# Fitting a Minibinder to an SCP-2 Surface

How does a small protein hold a surface that mixes oily side chains with polar groups? Covering the oily parts is favorable, but any polar group buried along the way gives up water and needs a new partner. That is the problem at this largely helical site on an SCP-2 sterol transfer family protein from Candidatus Hydrogenedentes.

Target: MSEVKAFFDGLAGRVNADKIAGMNAVFQFNLDDEVFVVAIADNAVQVSEGAVEKPSIQLTMTSADFLDLVSGKLNGQTAFLTGKLKVKGDMTLALKLQSVFNIGG

Starting binder, 77 residues: NSSYRLMSPAEREAAIRKIERAAEKLREKYKGVPGGEEKLKEVDRVYDNARKLLEMSKYVLPIDDIVNTMFDIFKKD

Predicted structure:
Amino acid sequence: MSEVKAFFDGLAGRVNADKIAGMNAVFQFNLDDEVFVVAIADNAVQVSEGAVEKPSIQLTMTSADFLDLVSGKLNGQTAFLTGKLKVKGDMTLALKLQSVFNIGG
Amino acid sequence: NSSYRLMSPAEREAAIRKIERAAEKLREKYKGVPGGEEKLKEVDRVYDNARKLLEMSKYVLPIDDIVNTMFDIFKKD
């Protein structure tokens, strides 16, 4: 099991319910050859593997950079400005990565 | 939380001017310096991404943090 997959397998248990109240969004993470989707709806988080047709936002980076991001070695704003993190879709949702998932902080 | 205030056209223009000034200072750091051509390309990429963030966002962004991040990227260069 890859370190990336291990991160996503535990993600639903780490999300703060207060931070997802009223949120309806589908985050797609394209991490090298692996794709994870995190769907937030009805105050619940569901994680799946494989791309979906209409994600609210897509986040693309290498698996190595992603692991640096979630470990705190790489700042999220730095990743975006330097091009290590590419974002397609609702940019407002990208701003919520830290508050919802505790990523990039 | 209350930081999600809509950005006015004037606020967007002012924020763009701040990242322009930051990029200009960074370009002066590497202009005419041996090996500086690659750094100038990196400054332009960082500036383009910062501008994209400002142009695509409806909401007021923490511009001073963005500018500080721009300088921090090049701090040990």
């Amino acid at each position: 099991m890859s370190e990336v997959k291990a991160f996503f397998d535990g993600l639903a248990g780490r999300v703060n319910a207060d931070k997802i109240a009223g949120m309806n969004a589908v985050f797609q993470f394209n991490l090298d050859d692996e794709v994870f989707v995190v769907a937030i709806a009805d105050n619940a988080v569901q994680v799946s593997e494989g791309a979906v047709e209409k994600p609210s936002i897509q986040l693309t980076m290498t698996s190595a950079d992603f692991l640096d991001l979630v470990s705190g070695k790489l700042n999220g704003q730095t990743a975006f400005l330097t091009g290590k993190l590419k974002v397609k879709g609702d940019m407002t949702l990208a701003l919520k990565l830290q508050s919802v998932f505790n990523i990039g902080g | 939380n209350s930081s999600y205030r809509l950005m006015s056209p004037a606020e967007r223009e002012a924020a763009i001017r701040k990242i322009e000034r930051a990029a200009e200072k960074l370009r002066e750091k590497y202009k005419g310096v041996p090996g500086g051509e690659e750094k100038l390309k990196e400054v332009d990429r960082v500036y383009d991404n910062a501008r994209k963030l400002l142009e695509m966002s409806k909401y007021v962004l923490p511009i001073d943090d963005i500018v500080n991040t721009m300088f921090d990227i090049f701090k040990k260069d």

Every structure and binding outcome here is computed rather than measured. Each variant is made from, and compared with, the best design so far, called the parent. The binder residues discussed are numbered 73 or lower, and the target residues 75 or higher.

## The faces of binder helices 2 and 3

Tighter or looser binding after L53V?

Prediction: Looser. On helix 2, L53 spans the target's F80 and M91, whereas valine reaches only F80. The binder's I73 also loses T78. Leucine's extra length probably lets it bridge the two hydrophobic side chains.

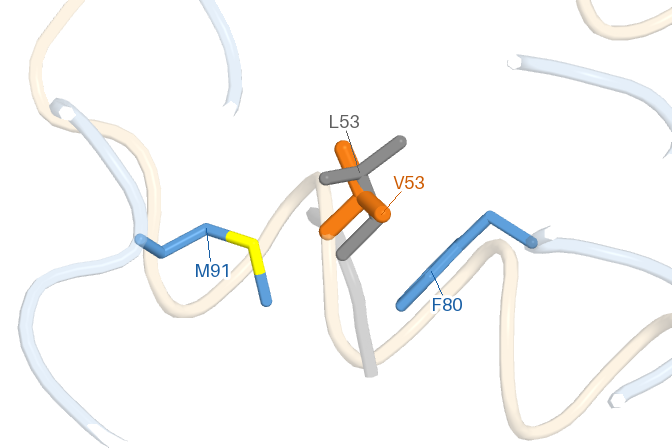
L53V beside target F80 and M91, with the old side chain gray, the new one orange and target residues blue. Throughout, dashed lines are the polar contacts of just the one model drawn; the text follows the consensus of the predictions, so the two can differ.

Does M56A+I73H strengthen or weaken the complex?

Prediction: It weakens it. Alanine at 56 still meets target M91, but histidine on helix 3 keeps only T82 of isoleucine's partners T78, L81 and T82. Lost hydrophobic cover is a plausible cause, though neighboring contacts shift and neither change is tested alone.

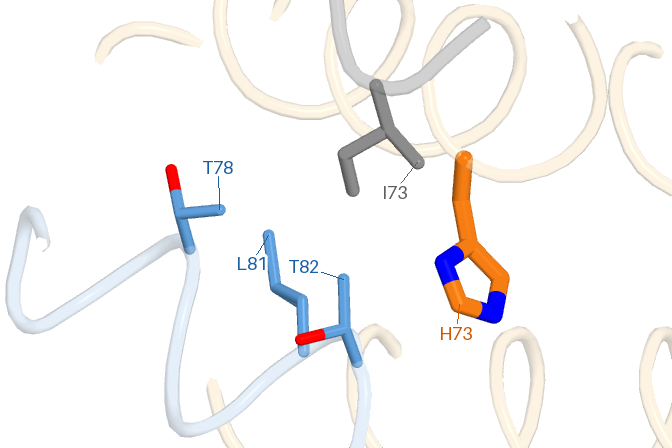
I73H with target T78, L81 and T82.

Would E42F+M56E hurt the binder's grip?

Prediction: No, it would improve it. Phenylalanine rests against target T82, where E42 had no stable contact, while glutamate at 56 keeps M91, presumably through its methylene groups. Either helix 2 change could be responsible, and both enter the parent.

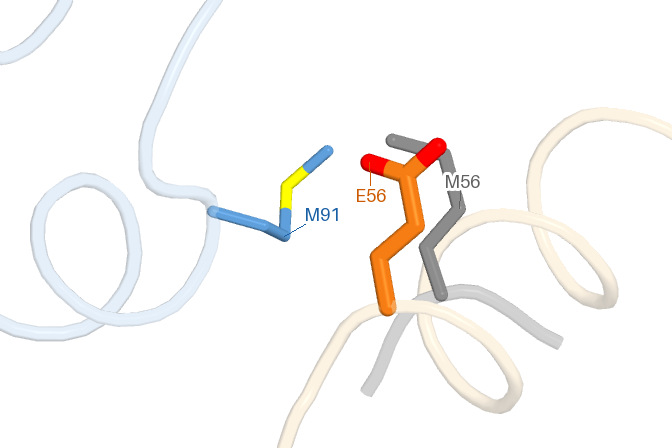
M56E with target M91.

Does V46A leave the target more firmly bound than the parent does?

Prediction: No, much less firmly. Alanine still touches target L81, but F42, one turn away on helix 2, loses T82. Valine's branches may fill space that keeps this stretch seated.

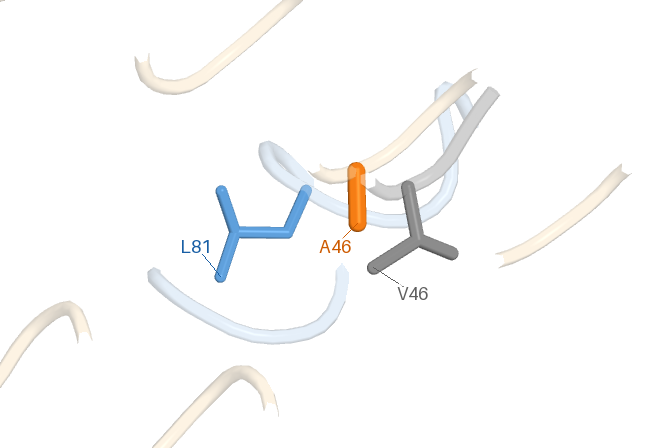
V46A with target L81.

Would ordering I66E give us a better binder?

Prediction: No, a far worse one. In the parent, I66 on helix 3 lies against target Q77. The variant cannot be placed reliably on the target, so its contacts are unknown. The cost of partly burying a charge is one possible explanation.

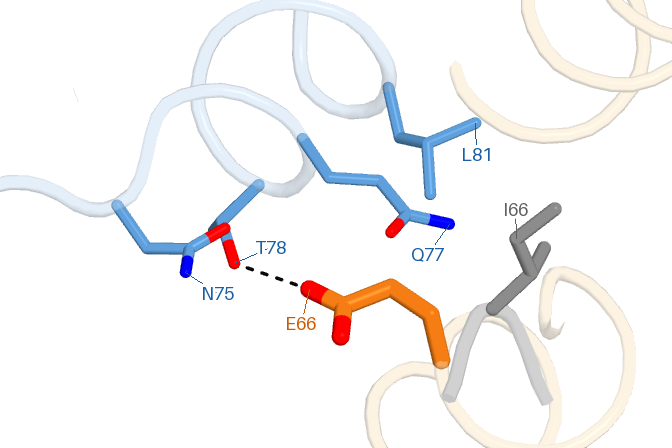
I66E with target N75, Q77, T78 and L81.

## Backbone hydrogen bonds and the surroundings of target L81

Can you say whether K52R raises binding?

Prediction: It does, and R52 joins the parent. From helix 2, both side chains hydrogen-bond to the backbone of V87, in a target strand, and lean on M91. These unchanged contacts do not explain the gain, although arginine's flat guanidinium group may offer better bonding geometry.

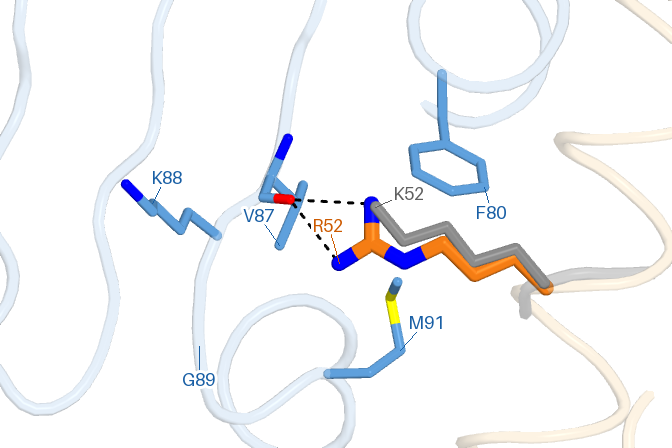
K52R with target F80, V87, K88, G89 and M91.

Is binding tighter or looser with A50M+D65P?

Prediction: Much looser. Methionine on helix 2 makes fuller contact with target L81, but position 65 on helix 3 loses its backbone hydrogen bond to Q77, and binder L61 loses L95. Proline lacks an amide hydrogen and restricts the backbone, while methionine may crowd the interface. Either could be at fault.

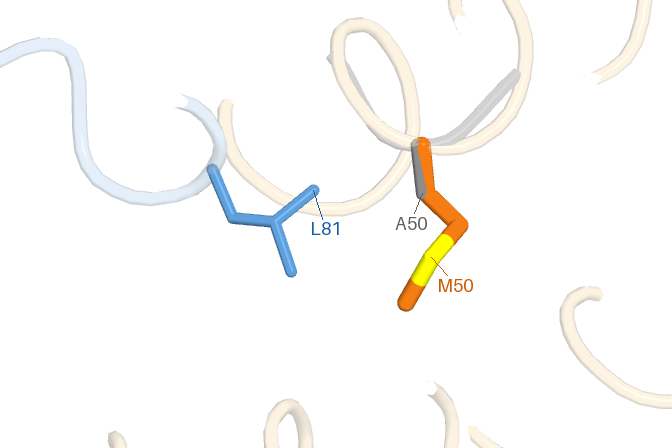
A50M with target L81.

Is the complex strengthened or weakened by V46M+N49D?

Prediction: Greatly weakened. Methionine keeps contact with target L81, but aspartate loses the hydrogen bonds that N49, on helix 2, makes to the backbone of F80 and L81. Asparagine can donate to carbonyl oxygens and charged aspartate cannot. That likely matters, though the bulkier residue at 46 may contribute.

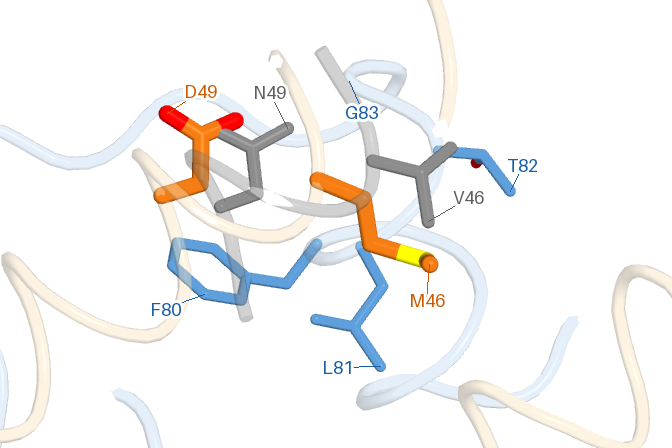
V46M+N49D with target F80, L81, T82 and G83.

Would R45K+R52E hurt the hold on the target?

Prediction: Yes, it would weaken it. Position 45 on helix 2 only skims the target in both parent and variant. Glutamate at 52 gives up the V87 backbone bond and the M91 contact, making it the likelier cause.

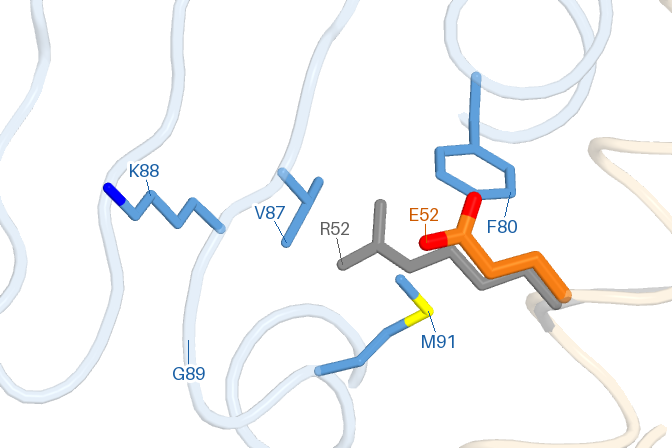
R52E with target F80, V87, K88, G89 and M91.

Is the target held more firmly after D65S?

Prediction: No, about as firmly. Serine keeps the backbone hydrogen bond to target Q77 and adds one through its side chain. An exposed bond may merely replace one to water, and the parent keeps D65.

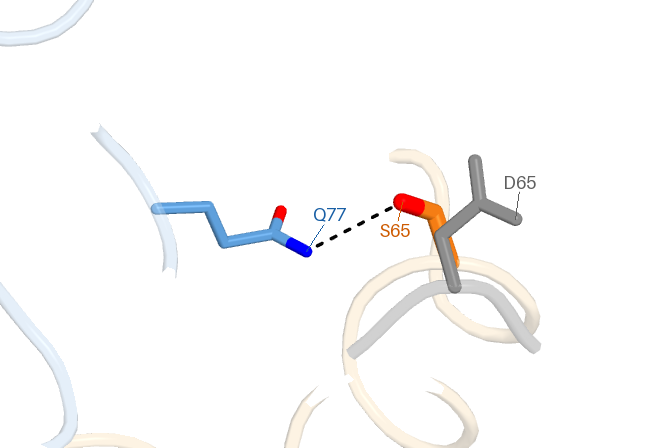
D65S with target Q77.

Would V46L+N49W be a better binder to order?

Prediction: No, a much worse one. No trustworthy bound arrangement emerges. Both changes add bulk beside target L81, and tryptophan removes the amide that bonds to the F80 and L81 backbone, so crowding and lost bonds are reasonable suspects.

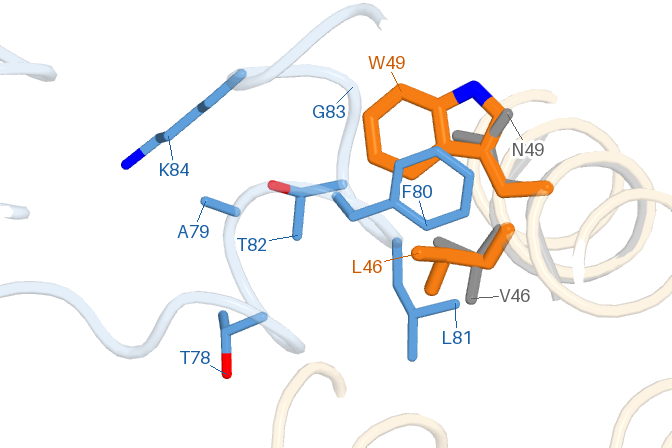
V46L+N49W laid onto the parent's pose, with target T78, A79, F80, L81, T82, G83 and K84.

## The rim of the interface

Does Y4F raise binding?

Prediction: It doesn't; binding is essentially flat. In this binder loop, tyrosine grazes target S99 and phenylalanine grazes K96. The hydroxyl seems to contribute little, and the parent stands.

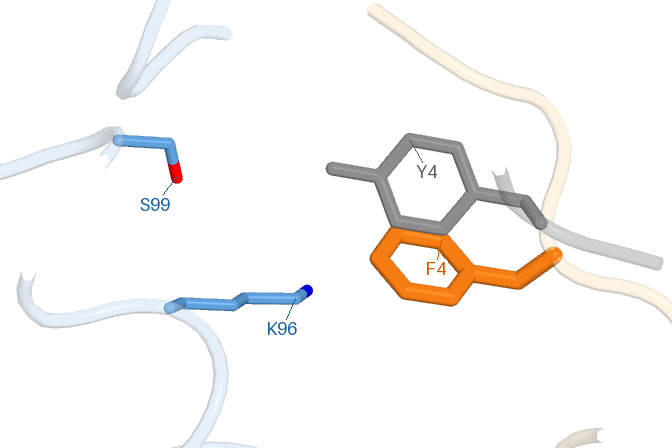
Y4F with target K96 and S99.

Tighter or looser with F42L+K58P?

Prediction: Neither, really. Leucine loses phenylalanine's contact with target T82, but the binder's R45 and V46 pick it up. In the loop, proline settles against T92, which lysine only brushed. Gains and losses may cancel, and neither change is kept.

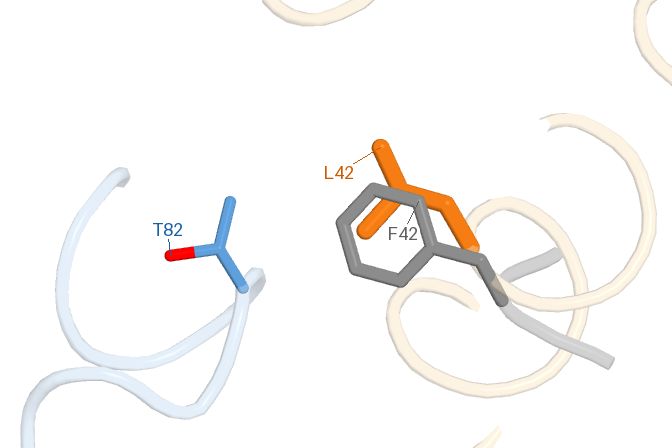
F42L with target T82.

## Around target M91

Does E56N strengthen the complex or weaken it?

Prediction: It weakens it. The shorter asparagine scarcely reaches target M91, and the binder's R52 loses its contact there too. Reduced reach, lost charge or both could account for this.

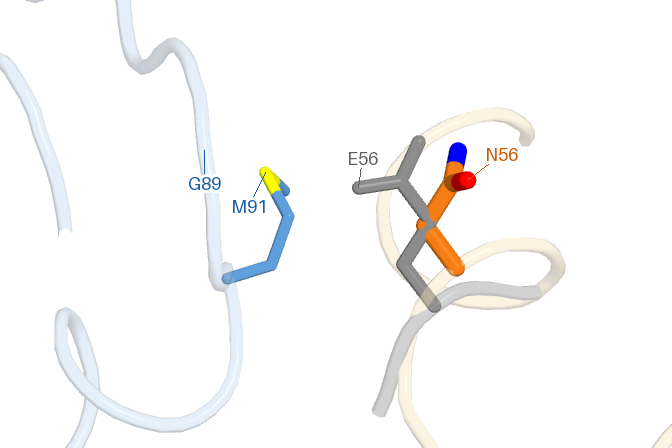
E56N with target G89 and M91.

Would E56Q hurt the grip?

Prediction: Yes, it would loosen it. Glutamine matches glutamate's length, yet the same M91 contacts fade, so reach alone is a poor explanation. Glutamate's negative charge may help position R52, one helical turn away.

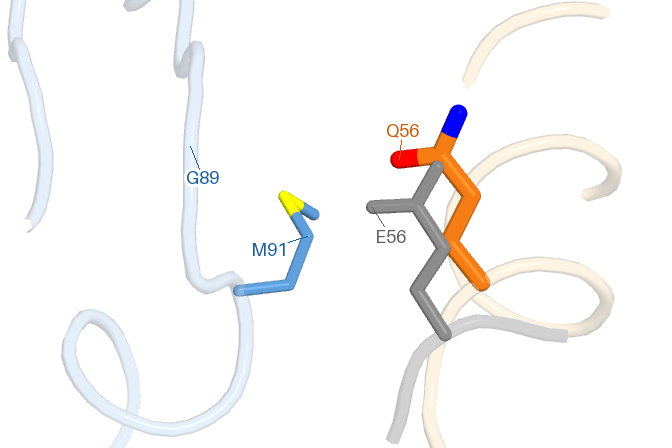
E56Q with target G89 and M91.

Does R52M hold the target more firmly than the parent?

Prediction: No, less firmly. Methionine meets target F80 instead of M91 and cannot donate a hydrogen bond to V87. Together with the lysine and glutamate variants, this suggests that the position suits a long, positively charged donor.

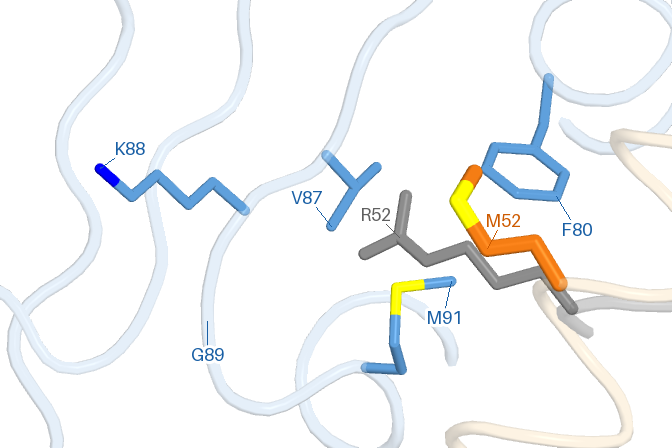
R52M with target F80, V87, K88, G89 and M91.

Would ordering Y4E+S57I improve on the binder we have?

Prediction: Yes, it is a better binder, and it becomes the parent. In the loop after helix 2, serine hardly meets target L95, whereas isoleucine nestles against both M91 and L95. Glutamate at 4 merely brushes K96. The added hydrophobic contact is the likelier source, but the two changes are not separated.

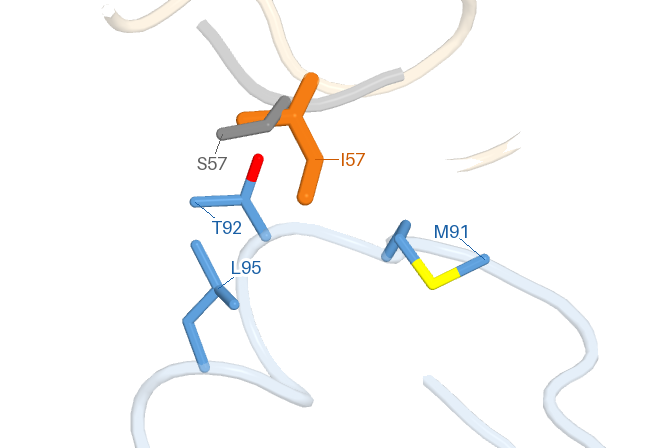
S57I with target M91, T92 and L95.

Can you tell whether I57V+I66F raises binding?

Prediction: It doesn't; binding stays about level. Valine retains target M91 and L95, phenylalanine makes fuller contact with Q77 and L81, and binder L53 gains L95. The loss of D65's backbone bond to Q77 may offset that packing. The parent is unchanged.

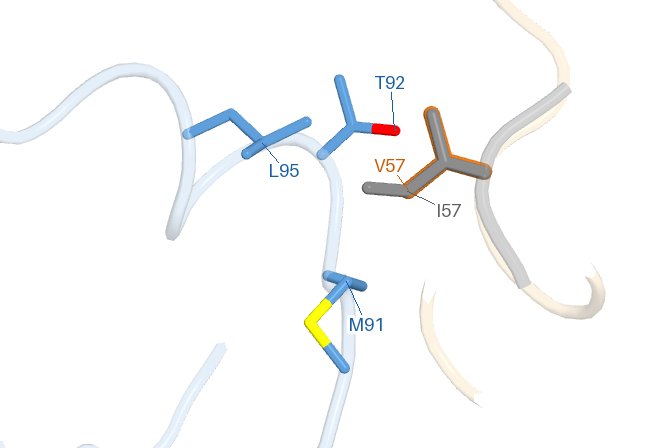
I57V with target M91, T92 and L95.

## The interface as a whole

The best design carries Y4E+E42F+K52R+M56E+S57I. It is predicted to bind far better than the starting design, and its interface is modelled with confidence.

Final binder: NSSERLMSPAEREAAIRKIERAAEKLREKYKGVPGGEEKLKFVDRVYDNARRLLEEIKYVLPIDDIVNTMFDIFKKD

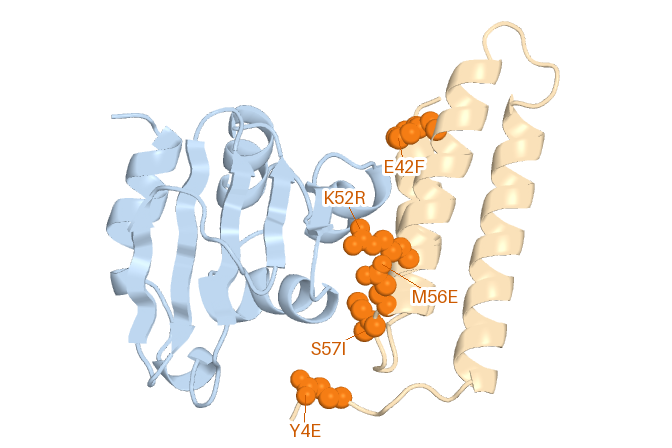
The final complex, with the target pale blue, the binder pale orange and side chains that differ from the start as orange spheres.

What, then, does this target want? The predictions favor hydrophobic side chains of fitting size: valine at binder position 46 against target L81, leucine at 53 across F80 and M91, and a branched residue such as isoleucine or valine at 57 against M91 and L95. On helix 3, I73 covers L81 and T82. F42 also meets T82, though it appears replaceable.

They also favor hydrogen-bond donors facing the target's backbone, with asparagine at 49 for F80 and L81 and arginine at 52 for V87. Alongside that arginine, glutamate at 56 does better than either neutral amide. The binder's T69 bonds to Q77 and its Y59 rests on T92, but neither is varied. Position 4 tolerates change, and position 65 accepts serine.

The predictions argue against shrinking 46 or 53, removing the donor at 52, or placing glutamate at 66. With less certainty, because the changes come in pairs, they also disfavor extra bulk at 46 or 50, aspartate or tryptophan at 49, proline at 65 and histidine at 73.